# Mutating a minibinder against Archease

The target is Archease.

Target sequence: MPFRYLPHTADAEFIAEGNSWEEVFSESAKAMLSIMCDLKRVEGKIEKEIELKAKSREDLLHDFLDELLYIFETENLIFKEFKLEIEDTRLRCKCYGERFDPKKHEAGGLVKAVTYHNLKTWEERGKKFARVVLDL

Starting binder sequence: GREALEKIRDAAKEGLEEKEPGKPLRILVWVPRRIKDIYSAEDIADFLEANGLYVASYRRMKDSVRLNVAFKDNPEPEYRATVHVIFRDQ

Backbone model:
Amino acid sequence: MPFRYLPHTADAEFIAEGNSWEEVFSESAKAMLSIMCDLKRVEGKIEKEIELKAKSREDLLHDFLDELLYIFETENLIFKEFKLEIEDTRLRCKCYGERFDPKKHEAGGLVKAVTYHNLKTWEERGKKFARVVLDL
Amino acid sequence: GREALEKIRDAAKEGLEEKEPGKPLRILVWVPRRIKDIYSAEDIADFLEANGLYVASYRRMKDSVRLNVAFKDNPEPEYRATVHVIFRDQ
Repeated sequence: MPFRYLPHTADAEFIAEGNSWEEVFSESAKAMLSIMCDLKRVEGKIEKEIELKAKSREDLLHDFLDELLYIFETENLIFKEFKLEIEDTRLRCKCYGERFDPKKHEAGGLVKAVTYHNLKTWEERGKKFARVVLDL
Repeated sequence: GREALEKIRDAAKEGLEEKEPGKPLRILVWVPRRIKDIYSAEDIADFLEANGLYVASYRRMKDSVRLNVAFKDNPEPEYRATVHVIFRDQ
């Protein structure tokens, strides 16, 4: 055959859990960014502040994760620690990290997009959860 | 000042009229730098909502505002576009 189709990257899905929405959002950020490198190797040398507002918690989570990808793509910054304040669907976050270095941080896969597919937040027996699907 | 809000609204509506469901769409709108001192991101969002648009989310950056918008009749993610309002003198 003069050509053949190659397999393509599958989506990634995670569930984040916490005792507060701040914890759930922080764990979601770590879950996504850990695909791209070893976050244990990232130092909190640089602070960035993010301020968001949305009509739902799902939209707030989507936009928060999308902003972290945007900053990575446009400023070459990757974060490992998130000090979040969430009130209803308003979010402030101080993000701590540094300039991305593929060798230092042991670069991993690519996250192309945060999707709305099966995006959900919920509560169960006093714990809070988020499910996110990423396009790799 | 109000002319900038109307420019943002008109650009958003014009772009949304050509939106294909599920296909990403970005709409860039340049307005004078002074506008960022006159209208907050919330003011811009409120104006768009008063004019038949659904604003799912917005955020403020140093020299821009990004808003995720749709027509109120079709607020689901596949009908949304991202409006980038850029504060820059021509």

All structures and binding effects described here are computer predictions, not measurements.

## Trial 1: His84Tyr

His84, on the binder's fourth strand, has no lasting contact with the target. Modelled against the target, the His84Tyr variant shows a loss in affinity. It yields no reliable bound structure, so contacts cannot explain the result, although the larger ring may be hard to accommodate. The starting design remains the parent, the best design so far and the one on which each mutation is made.

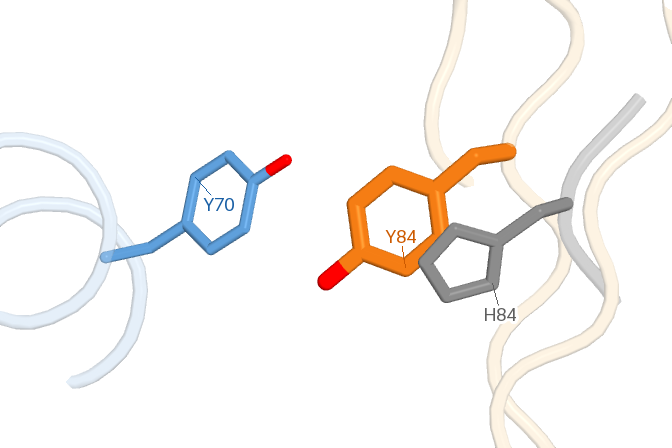
His84Tyr near the target's Tyr70, with the old side chain gray, the new one orange and target residues blue. These views use one predicted model apiece and draw its polar contacts as dashes; the text follows the consensus of the predictions, so the two can differ.

## Trial 2: Arg60Glu

Arg60, on the binder's second strand, only grazes the target's Glu51. The Arg60Glu variant is predicted to bind less strongly than the parent and is dropped. Its position on the target is uncertain, but placing a negative charge near Glu51 plausibly causes repulsion.

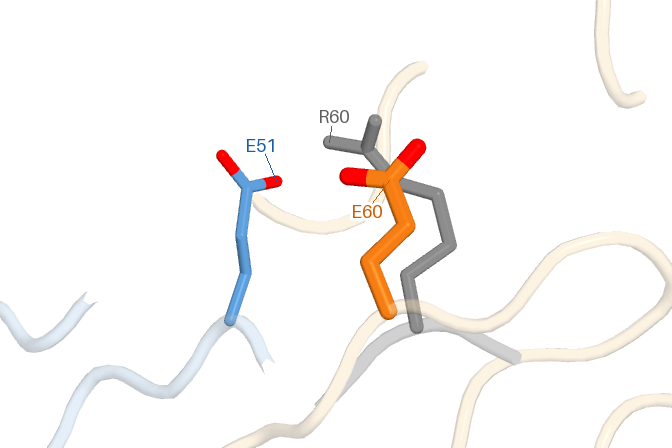
Arg60Glu and the target's Glu51.

## Trial 3: Ala56Trp and Arg59Met

Both positions lie on the binder's second strand. Ala56 makes a backbone hydrogen bond with the target's Lys55, while Arg59 rests against the target's Leu52 and Glu67 and forms a salt bridge with the latter. Under Ala56Trp and Arg59Met, predicted affinity holds steady, and neither is carried forward.

Trp56 keeps the backbone bond and reaches the target's Asp59 and Tyr116. Met59 gives up the salt bridge but adds contact with the target's Ile50. Elsewhere, the binder's Arg60 pairs with Glu51, and its Arg80 leaves Asp59 for Asp63 and Tyr116. Gains and losses may cancel, but this trial cannot separate the two mutations.

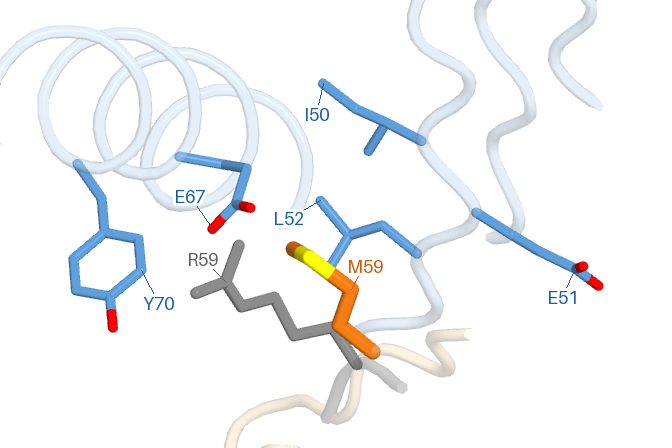
Arg59Met among the target's Ile50, Glu51, Leu52, Glu67 and Tyr70.

## Trial 4: Glu14Lys

Glu14 sits on the binder's first helix and makes no stable contact with the target. For the Glu14Lys variant, predicted binding is on a par with the parent's, so Glu14 stays. The lysine finds no partner either, consistent with its distance from the interface.

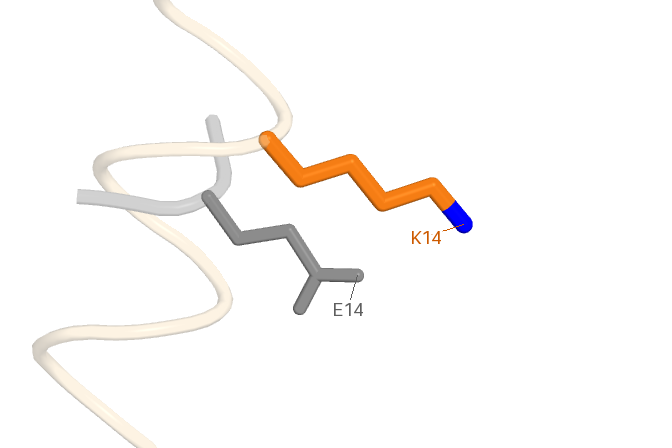
Glu14Lys, with no target residue close enough to draw.

## Trial 5: Asn68Phe

Asn68, on the binder's third strand, hydrogen-bonds to the target's Asp63. The Asn68Phe variant shows a predicted loss in affinity and is set aside. No dependable complex emerges. Phenylalanine cannot donate the hydrogen bond, and its bulky nonpolar ring is probably a poor neighbor for a carboxylate.

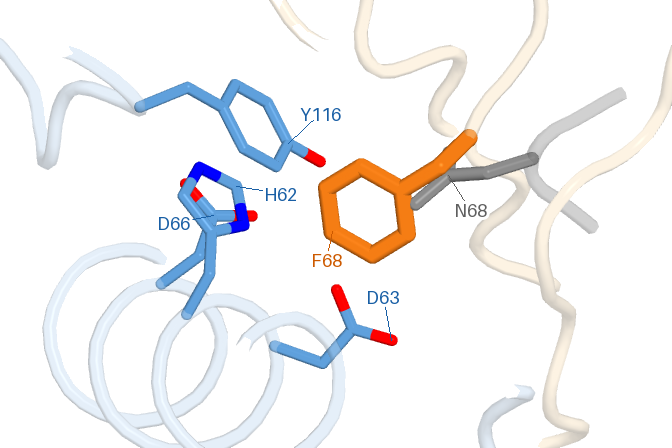
Asn68Phe beside the target's His62, Asp63, Asp66 and Tyr116.

## Trial 6: Arg80Phe

From a binder loop, Arg80 forms a salt bridge with the target's Asp59. It seems from the prediction that the Arg80Phe variant binds less strongly than the parent, so the arginine stays. The variant cannot be placed on the target with confidence. A likely cause is that an uncharged ring leaves Asp59 without its positive partner.

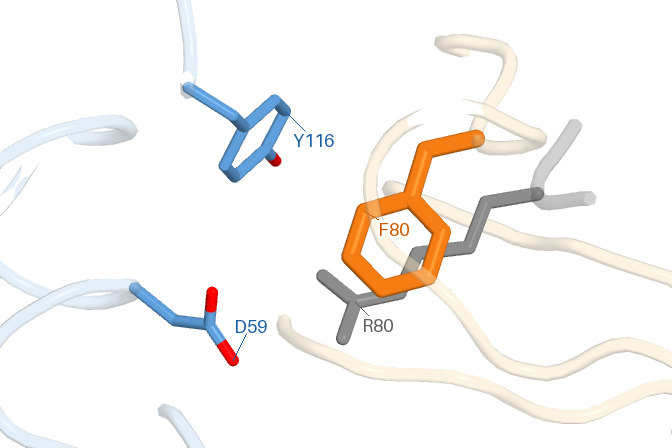
Arg80Phe with the target's Asp59 and Tyr116.

## Trial 7: Tyr58Phe

Tyr58, on the binder's second strand, lies against the target's Lys53 and hydrogen-bonds to it backbone to backbone. Under Tyr58Phe, computed affinity is essentially unchanged, and the parent is kept. Phenylalanine preserves both interactions, suggesting that the tyrosine hydroxyl contributes little.

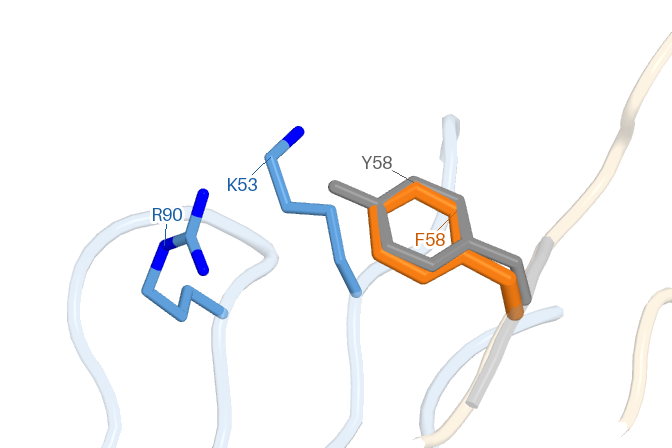
Tyr58Phe near the target's Lys53 and Arg90.

## Trial 8: Ser57Asp

Ser57, on the same binder strand, touches the target's Ala54 and hydrogen-bonds to its Asp63. For the Ser57Asp variant, the predicted result is a loss relative to the parent, and the mutation is discarded. There is no trustworthy structure to inspect, but the chemistry suggests a reason: a small hydrogen-bond donor has become a carboxylate facing another carboxylate.

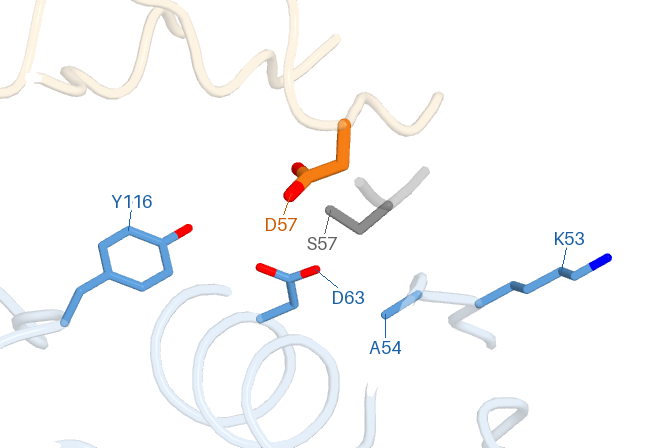
Ser57Asp among the target's Lys53, Ala54, Asp63 and Tyr116.

## Trial 9: Leu28His and Tyr58Glu

Leu28, on the binder's first strand, has no consistent target contact, while Tyr58 has its backbone bond and packing with the target's Lys53. Modelled against the target, the double variant shows a gain in affinity and becomes the parent.

His28 has no consistent contact either, and Glu58 does what the tyrosine did. The new interactions appear elsewhere: the binder's Glu42 forms a salt bridge with Lys53, and its Asn68 hydrogen-bonds to the target's Tyr116. The binder may be sitting a little differently, but this trial alone credits neither mutation.

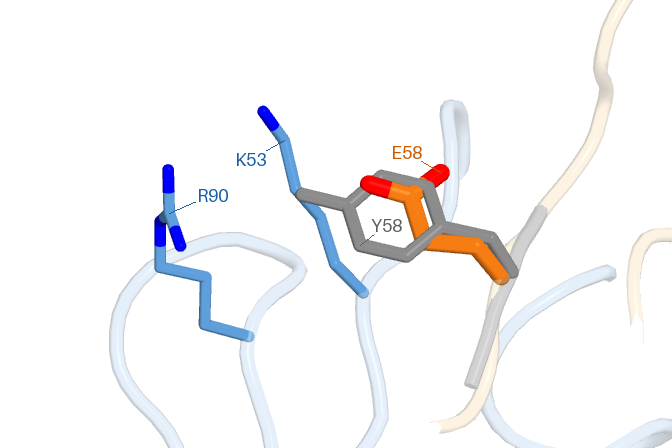
Tyr58Glu near the target's Lys53 and Arg90.

## Trial 10: Pro77Ala

Pro77, in a binder loop, leans on the target's Tyr116. The Pro77Ala variant is expected to bind less strongly than the parent, so the proline stays. Alanine still touches Tyr116, and the contacts alone do not account for the drop. Proline may stiffen the loop or offer the aromatic ring a broader surface.

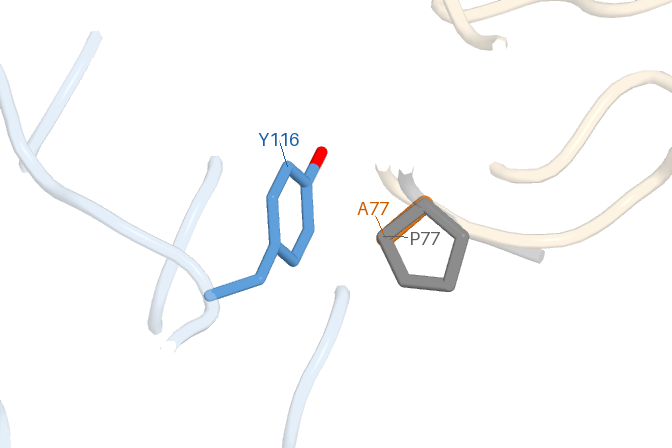
Pro77Ala against the target's Tyr116.

## Trial 11: Glu58Phe

The binder's Glu58 packs against the target's Lys53 and shares a backbone hydrogen bond with it. Under Glu58Phe, predicted affinity stays level, and Glu58 is retained. Phe58 keeps both contacts, while the binder's Arg59 picks up a salt bridge with the target's Asp63. Since the negative charge at position 58 appears dispensable, His28 is the likelier source of the gain in trial 9.

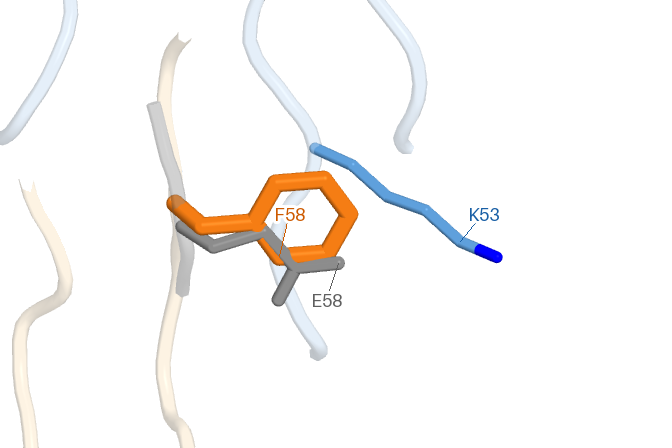
Glu58Phe beside the target's Lys53.

## Trial 12: Arg66Ser

In the current parent, Arg66 on the binder's third strand forms a salt bridge with the target's Glu67 and lies against its Tyr70. For the Arg66Ser variant, the prediction is a large gain in binding, and it becomes the new parent.

Ser66 itself only brushes Glu67. The binder's first strand, however, now engages the target's helix: Arg26 forms salt bridges with Asp66 and Glu73, and His28 hydrogen-bonds to Tyr70. The long arginine at position 66 probably stood in their way. A residue can make attractive contacts of its own while blocking a better arrangement.

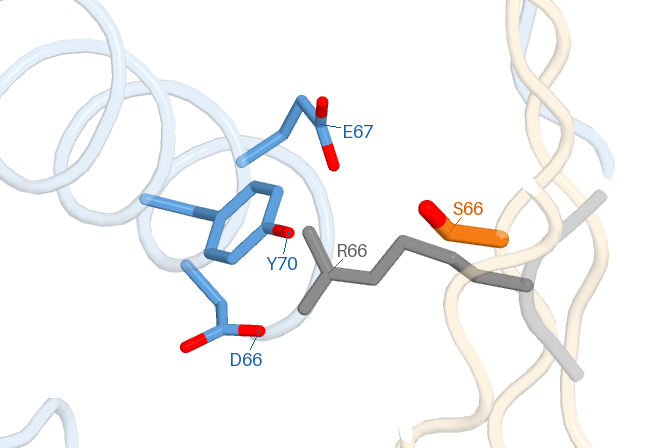
Arg66Ser with the target's Asp66, Glu67 and Tyr70.

## Trial 13: Glu14Lys

Glu14, on the binder's first helix, still has no lasting target contact in this parent. Here the Glu14Lys variant shows a predicted gain in affinity and is carried forward. Lys14 makes no lasting contact either, so the interface offers no explanation. Long-range attraction to the acidic site or an effect on the binder's fold is possible, but the same mutation was neutral in trial 4, so any benefit seems to depend on the rest of the design.

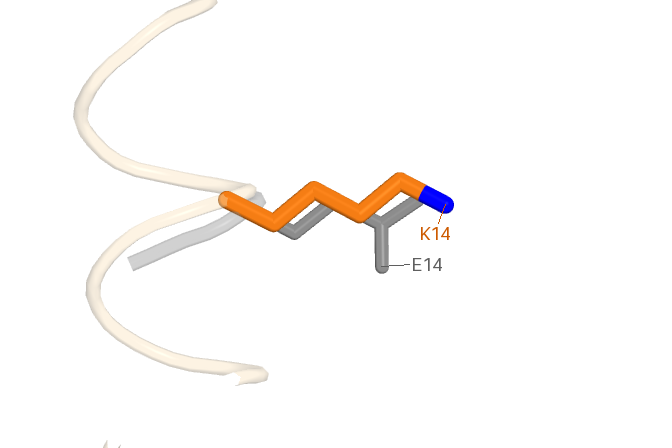
Glu14Lys, with no target residue within drawing distance.

## Trial 14: Arg26Met

Arg26, on the binder's first strand, bridges to the target's Asp66 and Glu73 and rests on Tyr70. The Arg26Met variant is predicted to bind far less strongly than the parent and is rejected.

Met26 has no stable hold on the target. The binder also loses the hydrogen bond from His28 to Tyr70, the backbone bond from Val55 to Lys55, and the packing of Ser57 against Asp63. Such widespread losses suggest that the arginine's charge anchors the binder's orientation, which a neutral chain of similar shape cannot do.

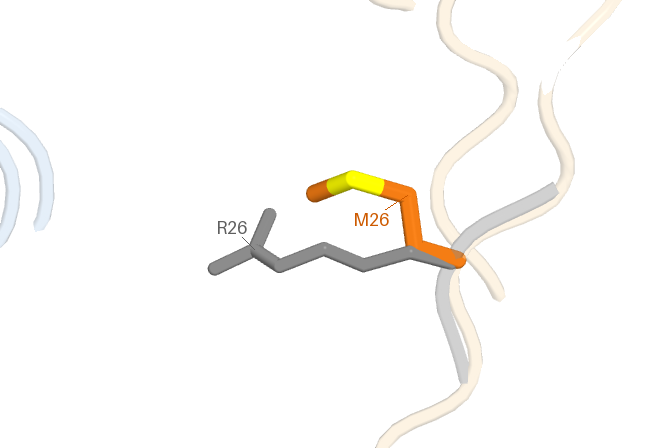
Arg26Met, with the old binder laid onto the new pose and no target residue close enough to draw.

## Trial 15: Glu49Gly

Glu49, on the binder's third helix, forms a salt bridge with the target's Lys55. Under Glu49Gly, predicted affinity goes down, and the parent stands. Glycine no longer reaches the target. The binder's Val55 also loses its backbone bond to Lys55, and its Ser57 and Asn68 stop packing against the target's Asp63. Removing a polar partner for Lys55 probably loosens this region, and glycine may also destabilize the helix.

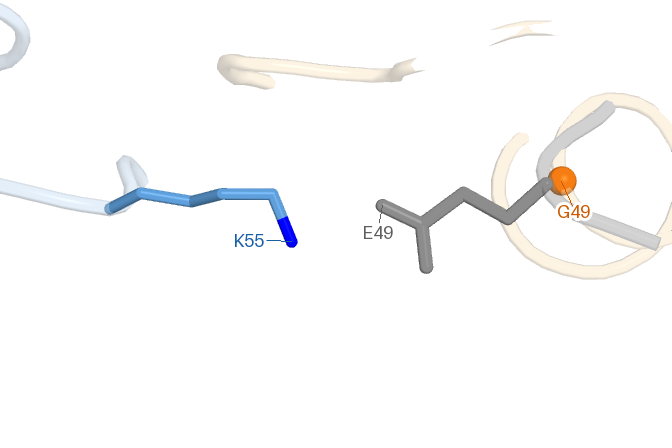
Glu49Gly and the target's Lys55.

## Trial 16: Met61Phe

Met61, on the binder's second strand, nestles against the target's Ile50, Glu67 and Ile71. For the Met61Phe variant, the computed result is a large loss in binding, so Met61 stays.

Phe61 touches only Glu67. The binder's Arg26 loses its bridge to Glu73, and its Ser57 and Asn68 no longer pack against Asp63. Both side chains are hydrophobic, so shape is the likely difference: flexible methionine can fit against the two isoleucines where a rigid ring apparently cannot.

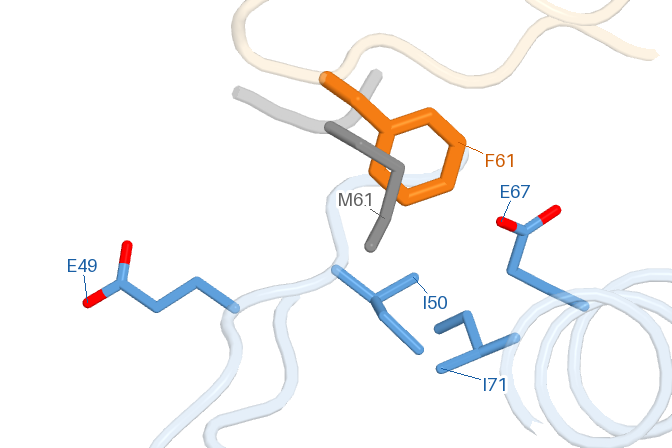
Met61Phe among the target's Glu49, Ile50, Glu67 and Ile71.

## Trial 17: Arg59Met

The binder's Arg59 now forms salt bridges with the target's Asp63, Asp66 and Glu67, hydrogen-bonds to the Asp63 backbone, and lies against Leu52 and Glu67. The Arg59Met variant shows a predicted gain in affinity and becomes the parent.

Met59 contacts the target's Ile50, Leu52 and Glu67. The binder's Ser66 gains a hydrogen bond to Glu67, although its Arg26 loses the bridge to Glu73. Burying a charge carries a cost in lost hydration, so nonpolar packing may be worth more here than the salt bridges. The neutral result in trial 3 could reflect the accompanying Trp56 or the different parent.

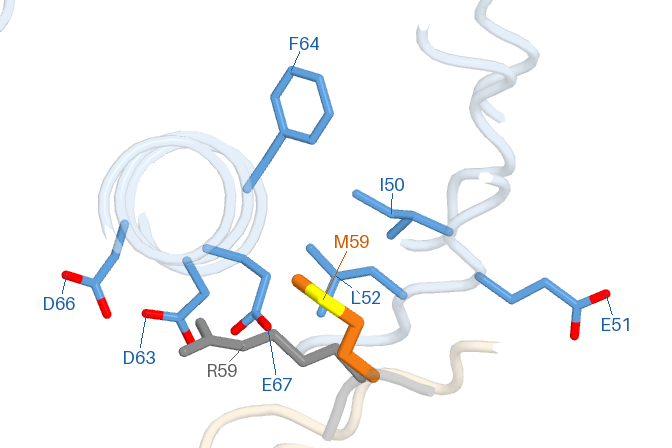
Arg59Met surrounded by the target's Ile50, Leu52, Asp63, Phe64, Asp66 and Glu67.

## Trial 18: Glu49Gln

The binder's Glu49 still holds its salt bridge to the target's Lys55. It seems that the Glu49Gln variant binds about as strongly as the parent in the prediction, and Glu49 is kept. Glutamine hydrogen-bonds to Lys55 instead. Taken with the glycine result, this suggests that a polar side chain reaching the lysine matters more than a formal charge.

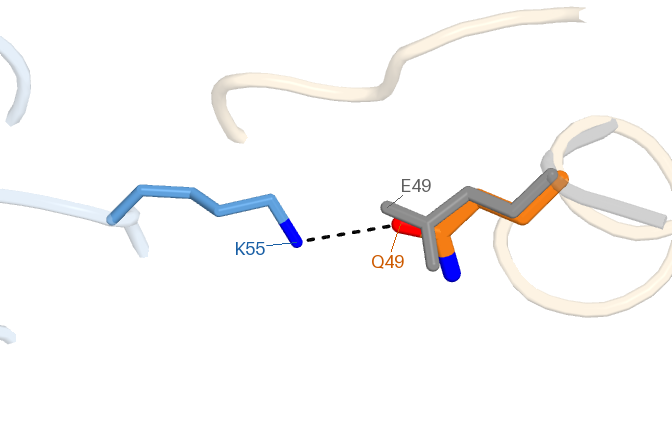
Glu49Gln and the target's Lys55.

## Trial 19: Glu58Gln

The binder's Glu58 continues to pack against the target's Lys53 and pair with its backbone. Under Glu58Gln, predicted affinity holds steady, leaving the parent unchanged. Gln58 reproduces both contacts, as tyrosine and phenylalanine did, so the backbone pairing probably matters more than the identity of the side chain.

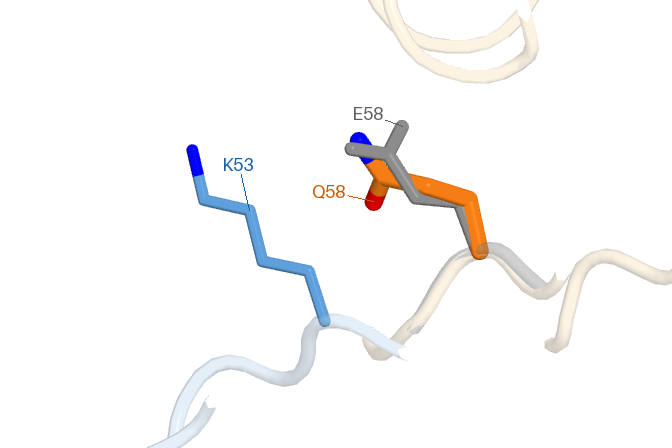
Glu58Gln beside the target's Lys53.

## The final design

The best design comes from trial 17 and carries Glu14Lys, Leu28His, Tyr58Glu, Arg59Met and Arg66Ser. It is predicted to bind far more strongly than the starting design, with a confidently modelled interface.

Final binder sequence: GREALEKIRDAAKKGLEEKEPGKPLRIHVWVPRRIKDIYSAEDIADFLEANGLYVASEMRMKDSVSLNVAFKDNPEPEYRATVHVIFRDQ

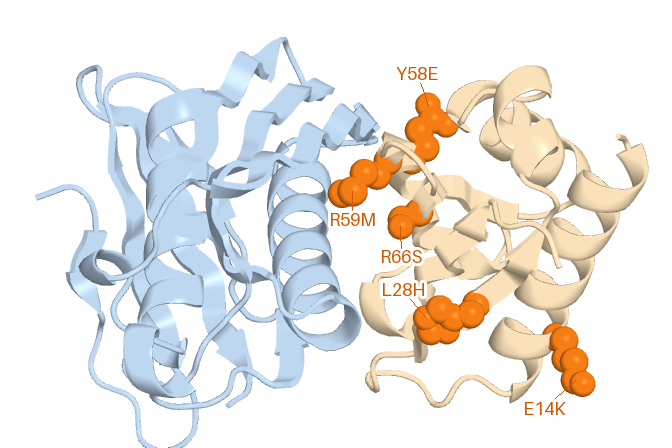
The whole final complex, with the target pale blue, the binder pale orange and the side chains that differ from the start as orange spheres.

## What Archease wants from a binder

The predictions favor a binder strand that pairs with the target's backbone at Glu51, Lys53 and Lys55, here through binder positions 60, 58 and 56. Position 58 accepts aromatic, acidic or amide side chains. At positions 59 and 61, flexible nonpolar methionines suit the patch formed by the target's Ile50, Leu52 and Glu67.

Around this core, the predictions favor positive charges and hydrogen-bond donors facing the target's acids: binder Arg26 for Asp66, Arg80 for Asp59, and Ser57 and Asn68 for Asp63. A small serine at binder position 66 appears to leave room for Arg26 and His28 to meet the target's Tyr70. The binder's Pro77 suits the target's Tyr116, and glutamate or glutamine at binder position 49 serves the target's Lys55.

The predictions argue against acids at binder positions 57 and 60, phenylalanine at 61, 68 or 80, tyrosine at 84, and arginine at 66. They also disfavor trimming position 49 to glycine or 77 to alanine, and they strongly disfavor giving up the charge of Arg26.